Designing a minibinder against a durum wheat disease resistance protein

The surface that the binder covered was mostly helical, with a patch of leucine and isoleucine beside a glycine turn, charged side chains around it, and a loop carrying a histidine. It belonged to the disease resistance N-terminal domain-containing protein of Triticum turgidum subsp. durum.

The target had this sequence: MAAVLASLLGSCASKLKDIIIDEAILILGVEKELTKLLRRVELIQCCINDAEKRRTKEQAVNNWLGQLRDVIYDVDEILDVARCKGSKLLADHPSPSSGKSVACKGLSVSSCFCNIVPRRDVAVRIRSLNKKIENIANDKDIFDFQQ

The binder, 94 residues long, started out as follows: MEEEVRRVRVMAYRAPNSVLNTLDEEGSEEAERELREFVREYKEYIESLSPELRSIARRIYEENKKIALKEYNDEEEFRRAMRLLRRIIEELFS

All the structures and binding outcomes here were computed, not measured. The binder's first helix made most of the starting contacts. A script chose swaps in the binder and applied them to the incumbent, the best design up to that point.

The first variant combined Asn17→Gly, Ser18→Glu and Asn21→Leu, and it was a poorer predicted binder. All three positions lay on helix 1. The asparagines had hydrogen-bonded to the backbone of target Ile27 and Gly29, while the serine had rested against Gly29. After the swaps, the binder could not be placed reliably. Losing both amides was a plausible cause, although the individual effects could not be separated. The starting design stayed.

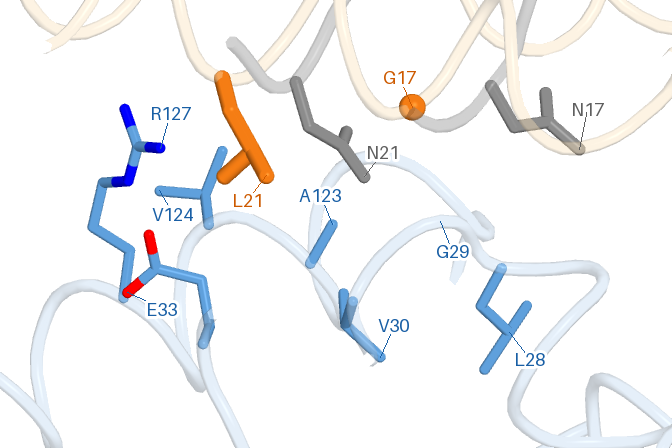
Asn21→Leu and Asn17→Gly are shown with old side chains in gray, new ones in orange, and target residues, including Leu28, Gly29 and Arg127, in blue. Dashes in these pictures mark polar contacts in a single prediction; some don't hold up in repeat predictions, and the text doesn't count them.

With Arg83→Glu, the modelled interaction got stronger, and this variant became the incumbent. Neither side chain at this helix 4 position kept up contact with the target. Elsewhere, binder Arg9 and Asn21 gained hydrogen bonds to the backbone of target Leu90 and Leu28, respectively, and binder Asn17 settled against target Arg119, while binder Asp24 lost its salt bridge to target Arg127. The charge reversal presumably acted indirectly.

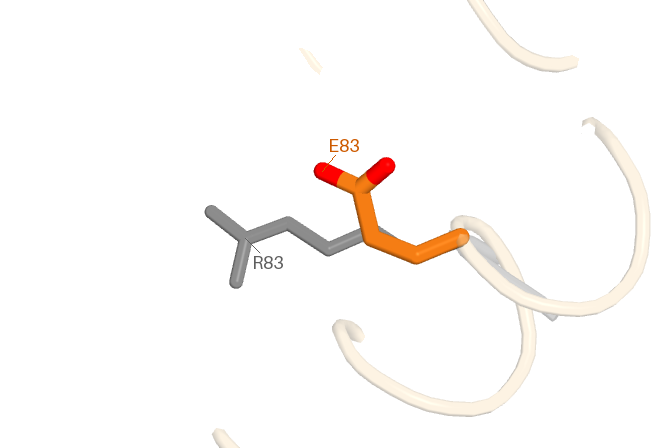
Arg83→Glu is shown, with no target residue near enough to draw.

Asn21→Ser was predicted to impair binding severely and was dropped. In the incumbent, this asparagine hydrogen-bonded to target Arg119 and to the backbone of target Leu28 and Gly29, and it lay against target Ala123. With serine, no dependable binding arrangement emerged. A short hydroxyl side chain probably could not stand in for an amide, which reaches farther and can donate and accept hydrogen bonds through separate atoms.

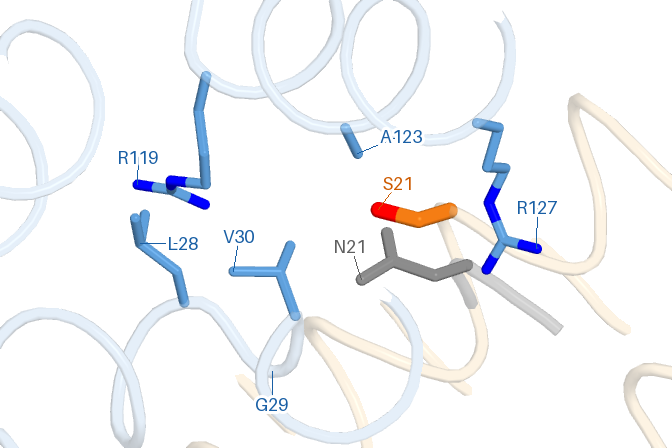
Asn21→Ser appears with target Leu28, Gly29, Arg119 and Ala123.

Next came Val5→Arg with Arg9→Tyr, a pair that was expected to enhance affinity and was kept. Near the start of helix 1, the valine had lacked any lasting contact, whereas the new arginine touched and hydrogen-bonded to target His93. At position 9, arginine had bonded to the backbone of target Leu89, Leu90 and Ala91. Tyrosine retained the Leu89 bond and packed against target Ile27 and His93. A ring tipped with a hydroxyl seemed suited to this partly nonpolar site, but either swap could have supplied the gain.

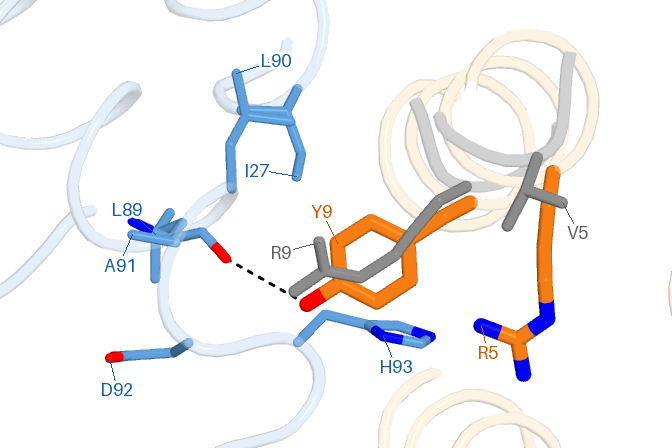
Arg9→Tyr and Val5→Arg are drawn with target Ile27 and Leu89 through His93.

The variant carrying Tyr13→Met, Glu25→Gly and Arg86→Gln was far inferior by the score and was discarded. On helix 1, methionine took over the tyrosine's contact with target Ile27. Glycine gave up the glutamate's packing against target Arg127, along with its closeness to the like charge of target Glu33. On helix 4, the arginine had sat near target Arg119, whereas glutamine only grazed target Asp92, Pro94, Ser101 and Lys105. The whole binder shifted, separating its Ser18 from target Gly29 and its Glu34 from target Lys32. That movement may have outweighed any relief of charge repulsion.

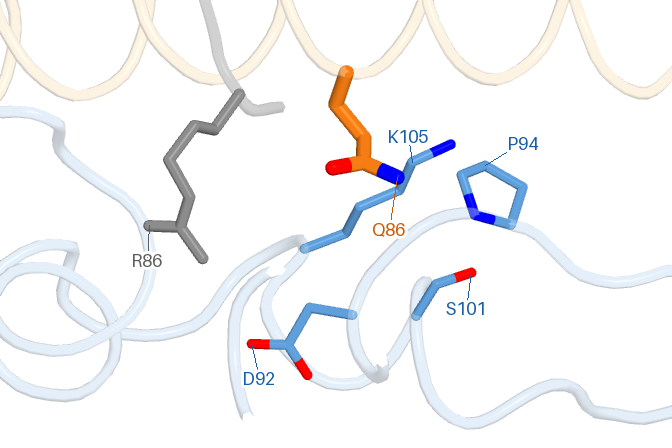
Arg86→Gln is shown with target Asp92, Pro94, Ser101 and Lys105, with the old binder laid onto the new pose.

Asp24→Ala made the modelled interaction weaker, so the aspartate stayed. In the incumbent, this helix 1 residue formed salt bridges with target Arg120 and Arg127. Alanine held on to neither, and the binder moved. New contacts, including a hydrogen bond from binder Tyr13 to target His93, apparently did not make up for removing a negative charge from beside the arginines.

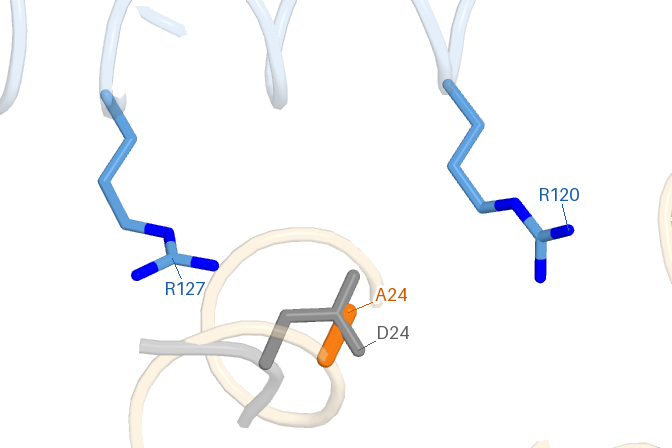
Asp24→Ala appears with target Arg120 and Arg127.

Asn17→Leu gave a much poorer predicted binder and was rejected. The asparagine had hydrogen-bonded to the backbone of target Ile27 and leaned on target Arg119, but with leucine the binder's position became uncertain. Leucine is similar in size and has no polar side-chain atoms, which suggested that this site depended on hydrogen bonding more than on filling space.

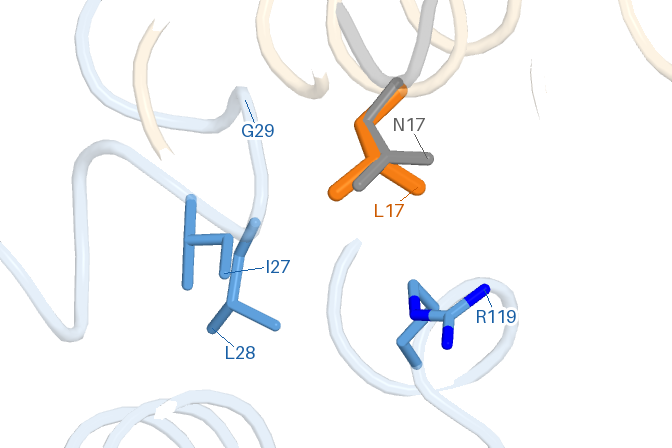
Asn17→Leu is overlaid on the earlier design's pose, with target Ile27, Leu28, Gly29 and Arg119.

Arg14→Val was expected to reduce affinity sharply, and the incumbent stood. From the middle of helix 1, the arginine had packed against target Leu26 and formed a salt bridge with target Glu31. The valine variant yielded no trustworthy model of the complex, probably because a short, neutral side chain offered neither the reach nor the charge.

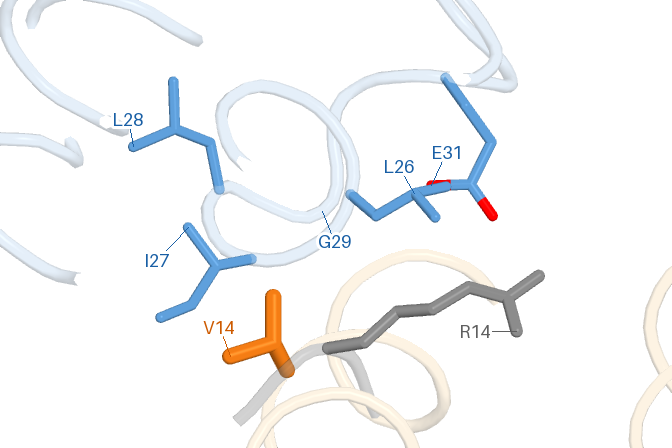
Arg14→Val is overlaid on the earlier design's pose, with target residues including Leu26 and Glu31.

Tyr42→Phe was superior by the score and was carried forward. This helix 2 position made no stable contact with the target, with or without its hydroxyl. Elsewhere, binder Arg7 gained a salt bridge to target Glu23, and binder Arg14 moved its packing from target Leu26 to Ile27. A small adjustment within the binder's fold was possible, but the contacts gave no direct explanation.

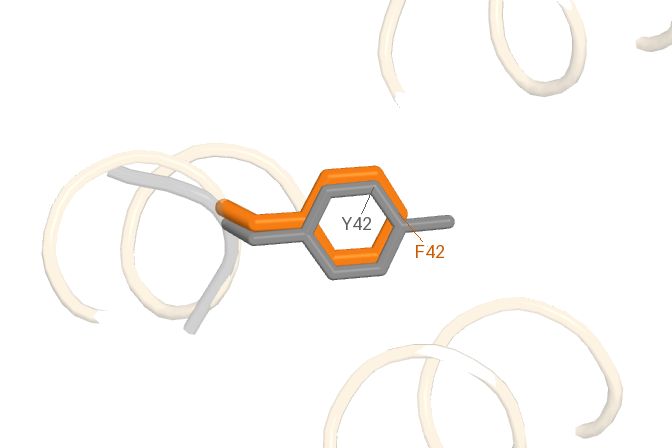
Tyr42→Phe is shown, with no target residue within drawing distance.

Together, Tyr13→Met, Glu25→Gly and Ser28→Leu were predicted to improve binding, and all three entered the incumbent. Methionine again preserved the contact with target Ile27. Glycine removed a negative charge near target Glu33 and only brushed target Arg127. Position 28, on helix 2, had no persistent target contact before or after. Meanwhile, binder Tyr9 gained packing against target Leu90, and binder Arg14 returned to target Leu26.

Two of these swaps had already appeared in a variant that fared far worse, so that result had not ruled them out. Because both the third swap and the residue at position 42 differed, no single change could be credited with the reversal.

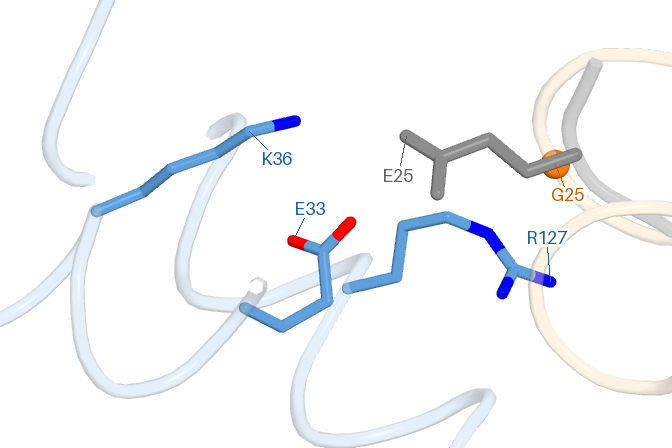
Glu25→Gly is drawn with target Glu33, Lys36 and Arg127.

Glu90→Gln left predicted binding about the same and was not adopted. The glutamate, on helix 4, had touched and hydrogen-bonded to target His93. Glutamine let those contacts go, and binder Tyr9 parted from target Leu90. These interactions therefore seemed to contribute little on balance.

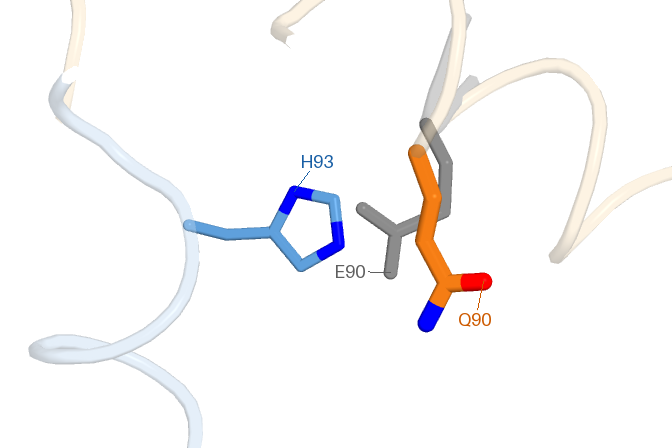
Glu90→Gln appears with target His93.

The combination of Glu2→Asp, Arg6→Leu and Phe93→Val was roughly level by the score, leaving the incumbent in place. Binder positions 2 and 93 only skimmed the target's loop in either form. Leucine at position 6 gave up a salt bridge to target Glu23, while binder Met1 gained contact with target Ser95. The bridge may have been dispensable because binder Arg7 also paired with that glutamate.

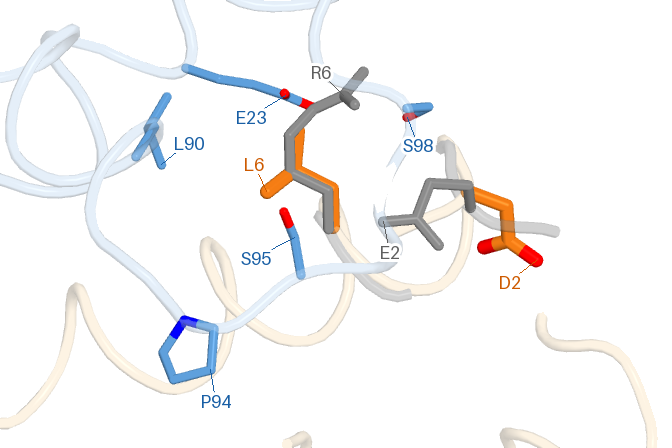
Arg6→Leu and Glu2→Asp are shown with target Glu23, Leu90, Pro94, Ser95 and Ser98.

With Arg5→Lys, Asp24→Asn and Phe93→Leu, the modelled interaction got much weaker, and none was kept. Binder positions 5 and 93 had only glancing contacts in the incumbent, which lysine lost and leucine retained. The neutral asparagine at position 24 lost the salt bridge to target Arg120, and binder Asn17 lost its hydrogen bond and packing with target Arg119. The earlier alanine result made the missing charge a reasonable suspect, though this variant did not isolate it.

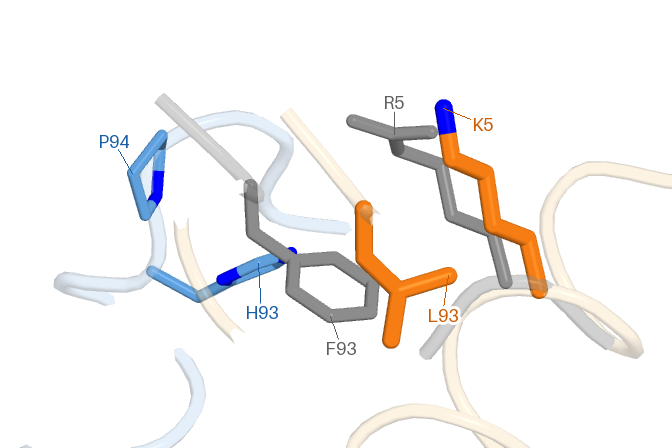
Phe93→Leu and Arg5→Lys are drawn with target His93 and Pro94.

Glu2→Phe, Arg79→Met and Glu90→Met were jointly expected to reduce affinity and were set aside. The nonpolar side chains at positions 2 and 90 found no steady partner, and the hydrogen bond to target His93 disappeared. Methionine at position 79, on helix 4, removed a like charge near target Arg120 but scarcely touched that residue. Since losing the His93 bond had been tolerated before, the contacts did not clearly explain the decline.

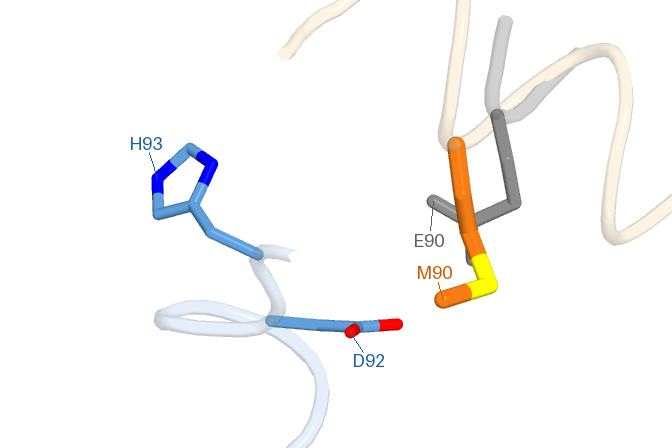
Glu90→Met appears with target Asp92 and His93.

Pairing Ser18→Ile with Glu90→His produced a far poorer predicted binder, and the incumbent remained. Isoleucine still lay against target Gly29, as serine had, while histidine did not maintain the contact with target His93. The binder also changed position. A bulky, branched side chain may have fitted badly against the glycine turn, but neither swap was tested alone.

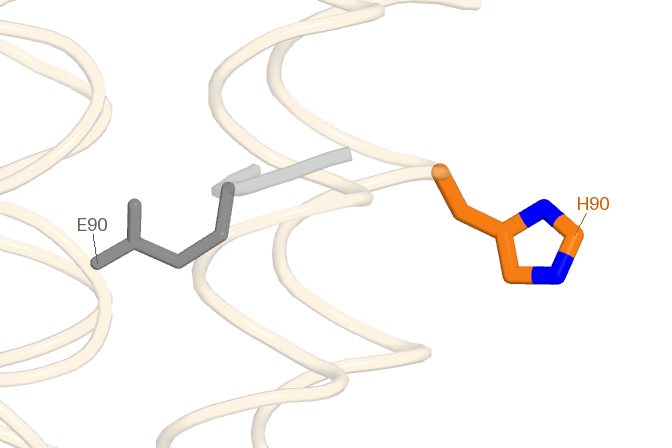
Glu90→His is shown with the old binder laid onto the new pose and no target residue close enough to draw.

Arg14→Asp was predicted to impair binding greatly and was rejected. Where arginine had engaged target Leu26 and Glu31, aspartate left the binder without a convincing placement. In the old arrangement, it would have put a short, negative side chain near a glutamate. Along with the valine result, this suggested a need for length, positive charge or both.

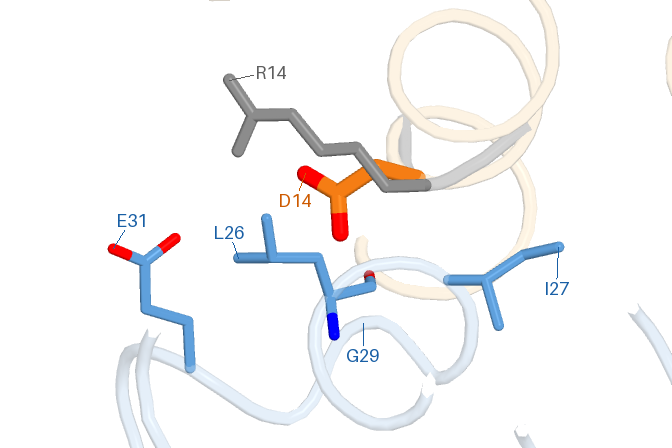
Arg14→Asp is overlaid on the earlier design's pose, with target Leu26, Ile27, Gly29 and Glu31.

The best design overall carried Val5→Arg, Arg9→Tyr, Tyr13→Met, Glu25→Gly, Ser28→Leu, Tyr42→Phe and Arg83→Glu. It was a far better predicted binder than the starting design, and its interface was modelled with confidence.

This was its sequence: MEEERRRVYVMAMRAPNSVLNTLDGEGLEEAERELREFVREFKEYIESLSPELRSIARRIYEENKKIALKEYNDEEEFRRAMELLRRIIEELFS

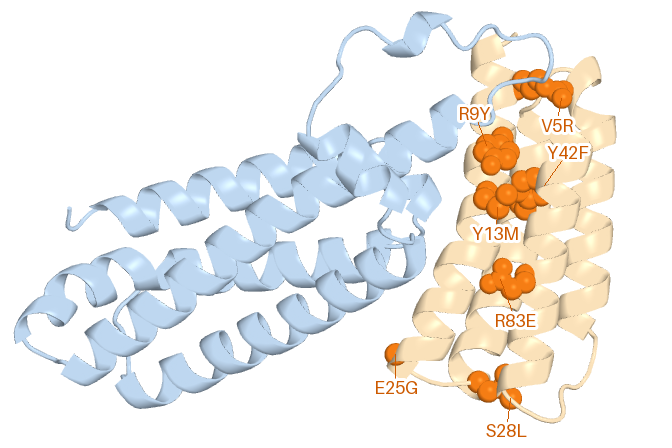
The whole final complex is shown with the target in pale blue, the binder in pale orange, and side chains that differ from the start as orange spheres.

What the predictions favored against this target was a helix with well-placed polar side chains. The clearest preferences in the binder were arginine at 14, reaching target Leu26 and Glu31, asparagines at 17 and 21, bonding to the target backbone from Ile27 to Gly29, and aspartate at 24, facing target Arg120. Beside these, binder Tyr9, Val10 and Met13 covered target Ile27 with aromatic and nonpolar surface, although their separate contributions were not tested. More tentatively, the predictions favored a small residue at binder position 18.

The changes to avoid, by these predictions, were shortening the key polar side chains, making them nonpolar, or removing or reversing their charges. The contacts of binder Arg6 and Glu90 appeared more negotiable. The predicted gains all came with the central polar residues left intact, through changes around them and at positions such as 42 and 83 that had no steady contact with the target.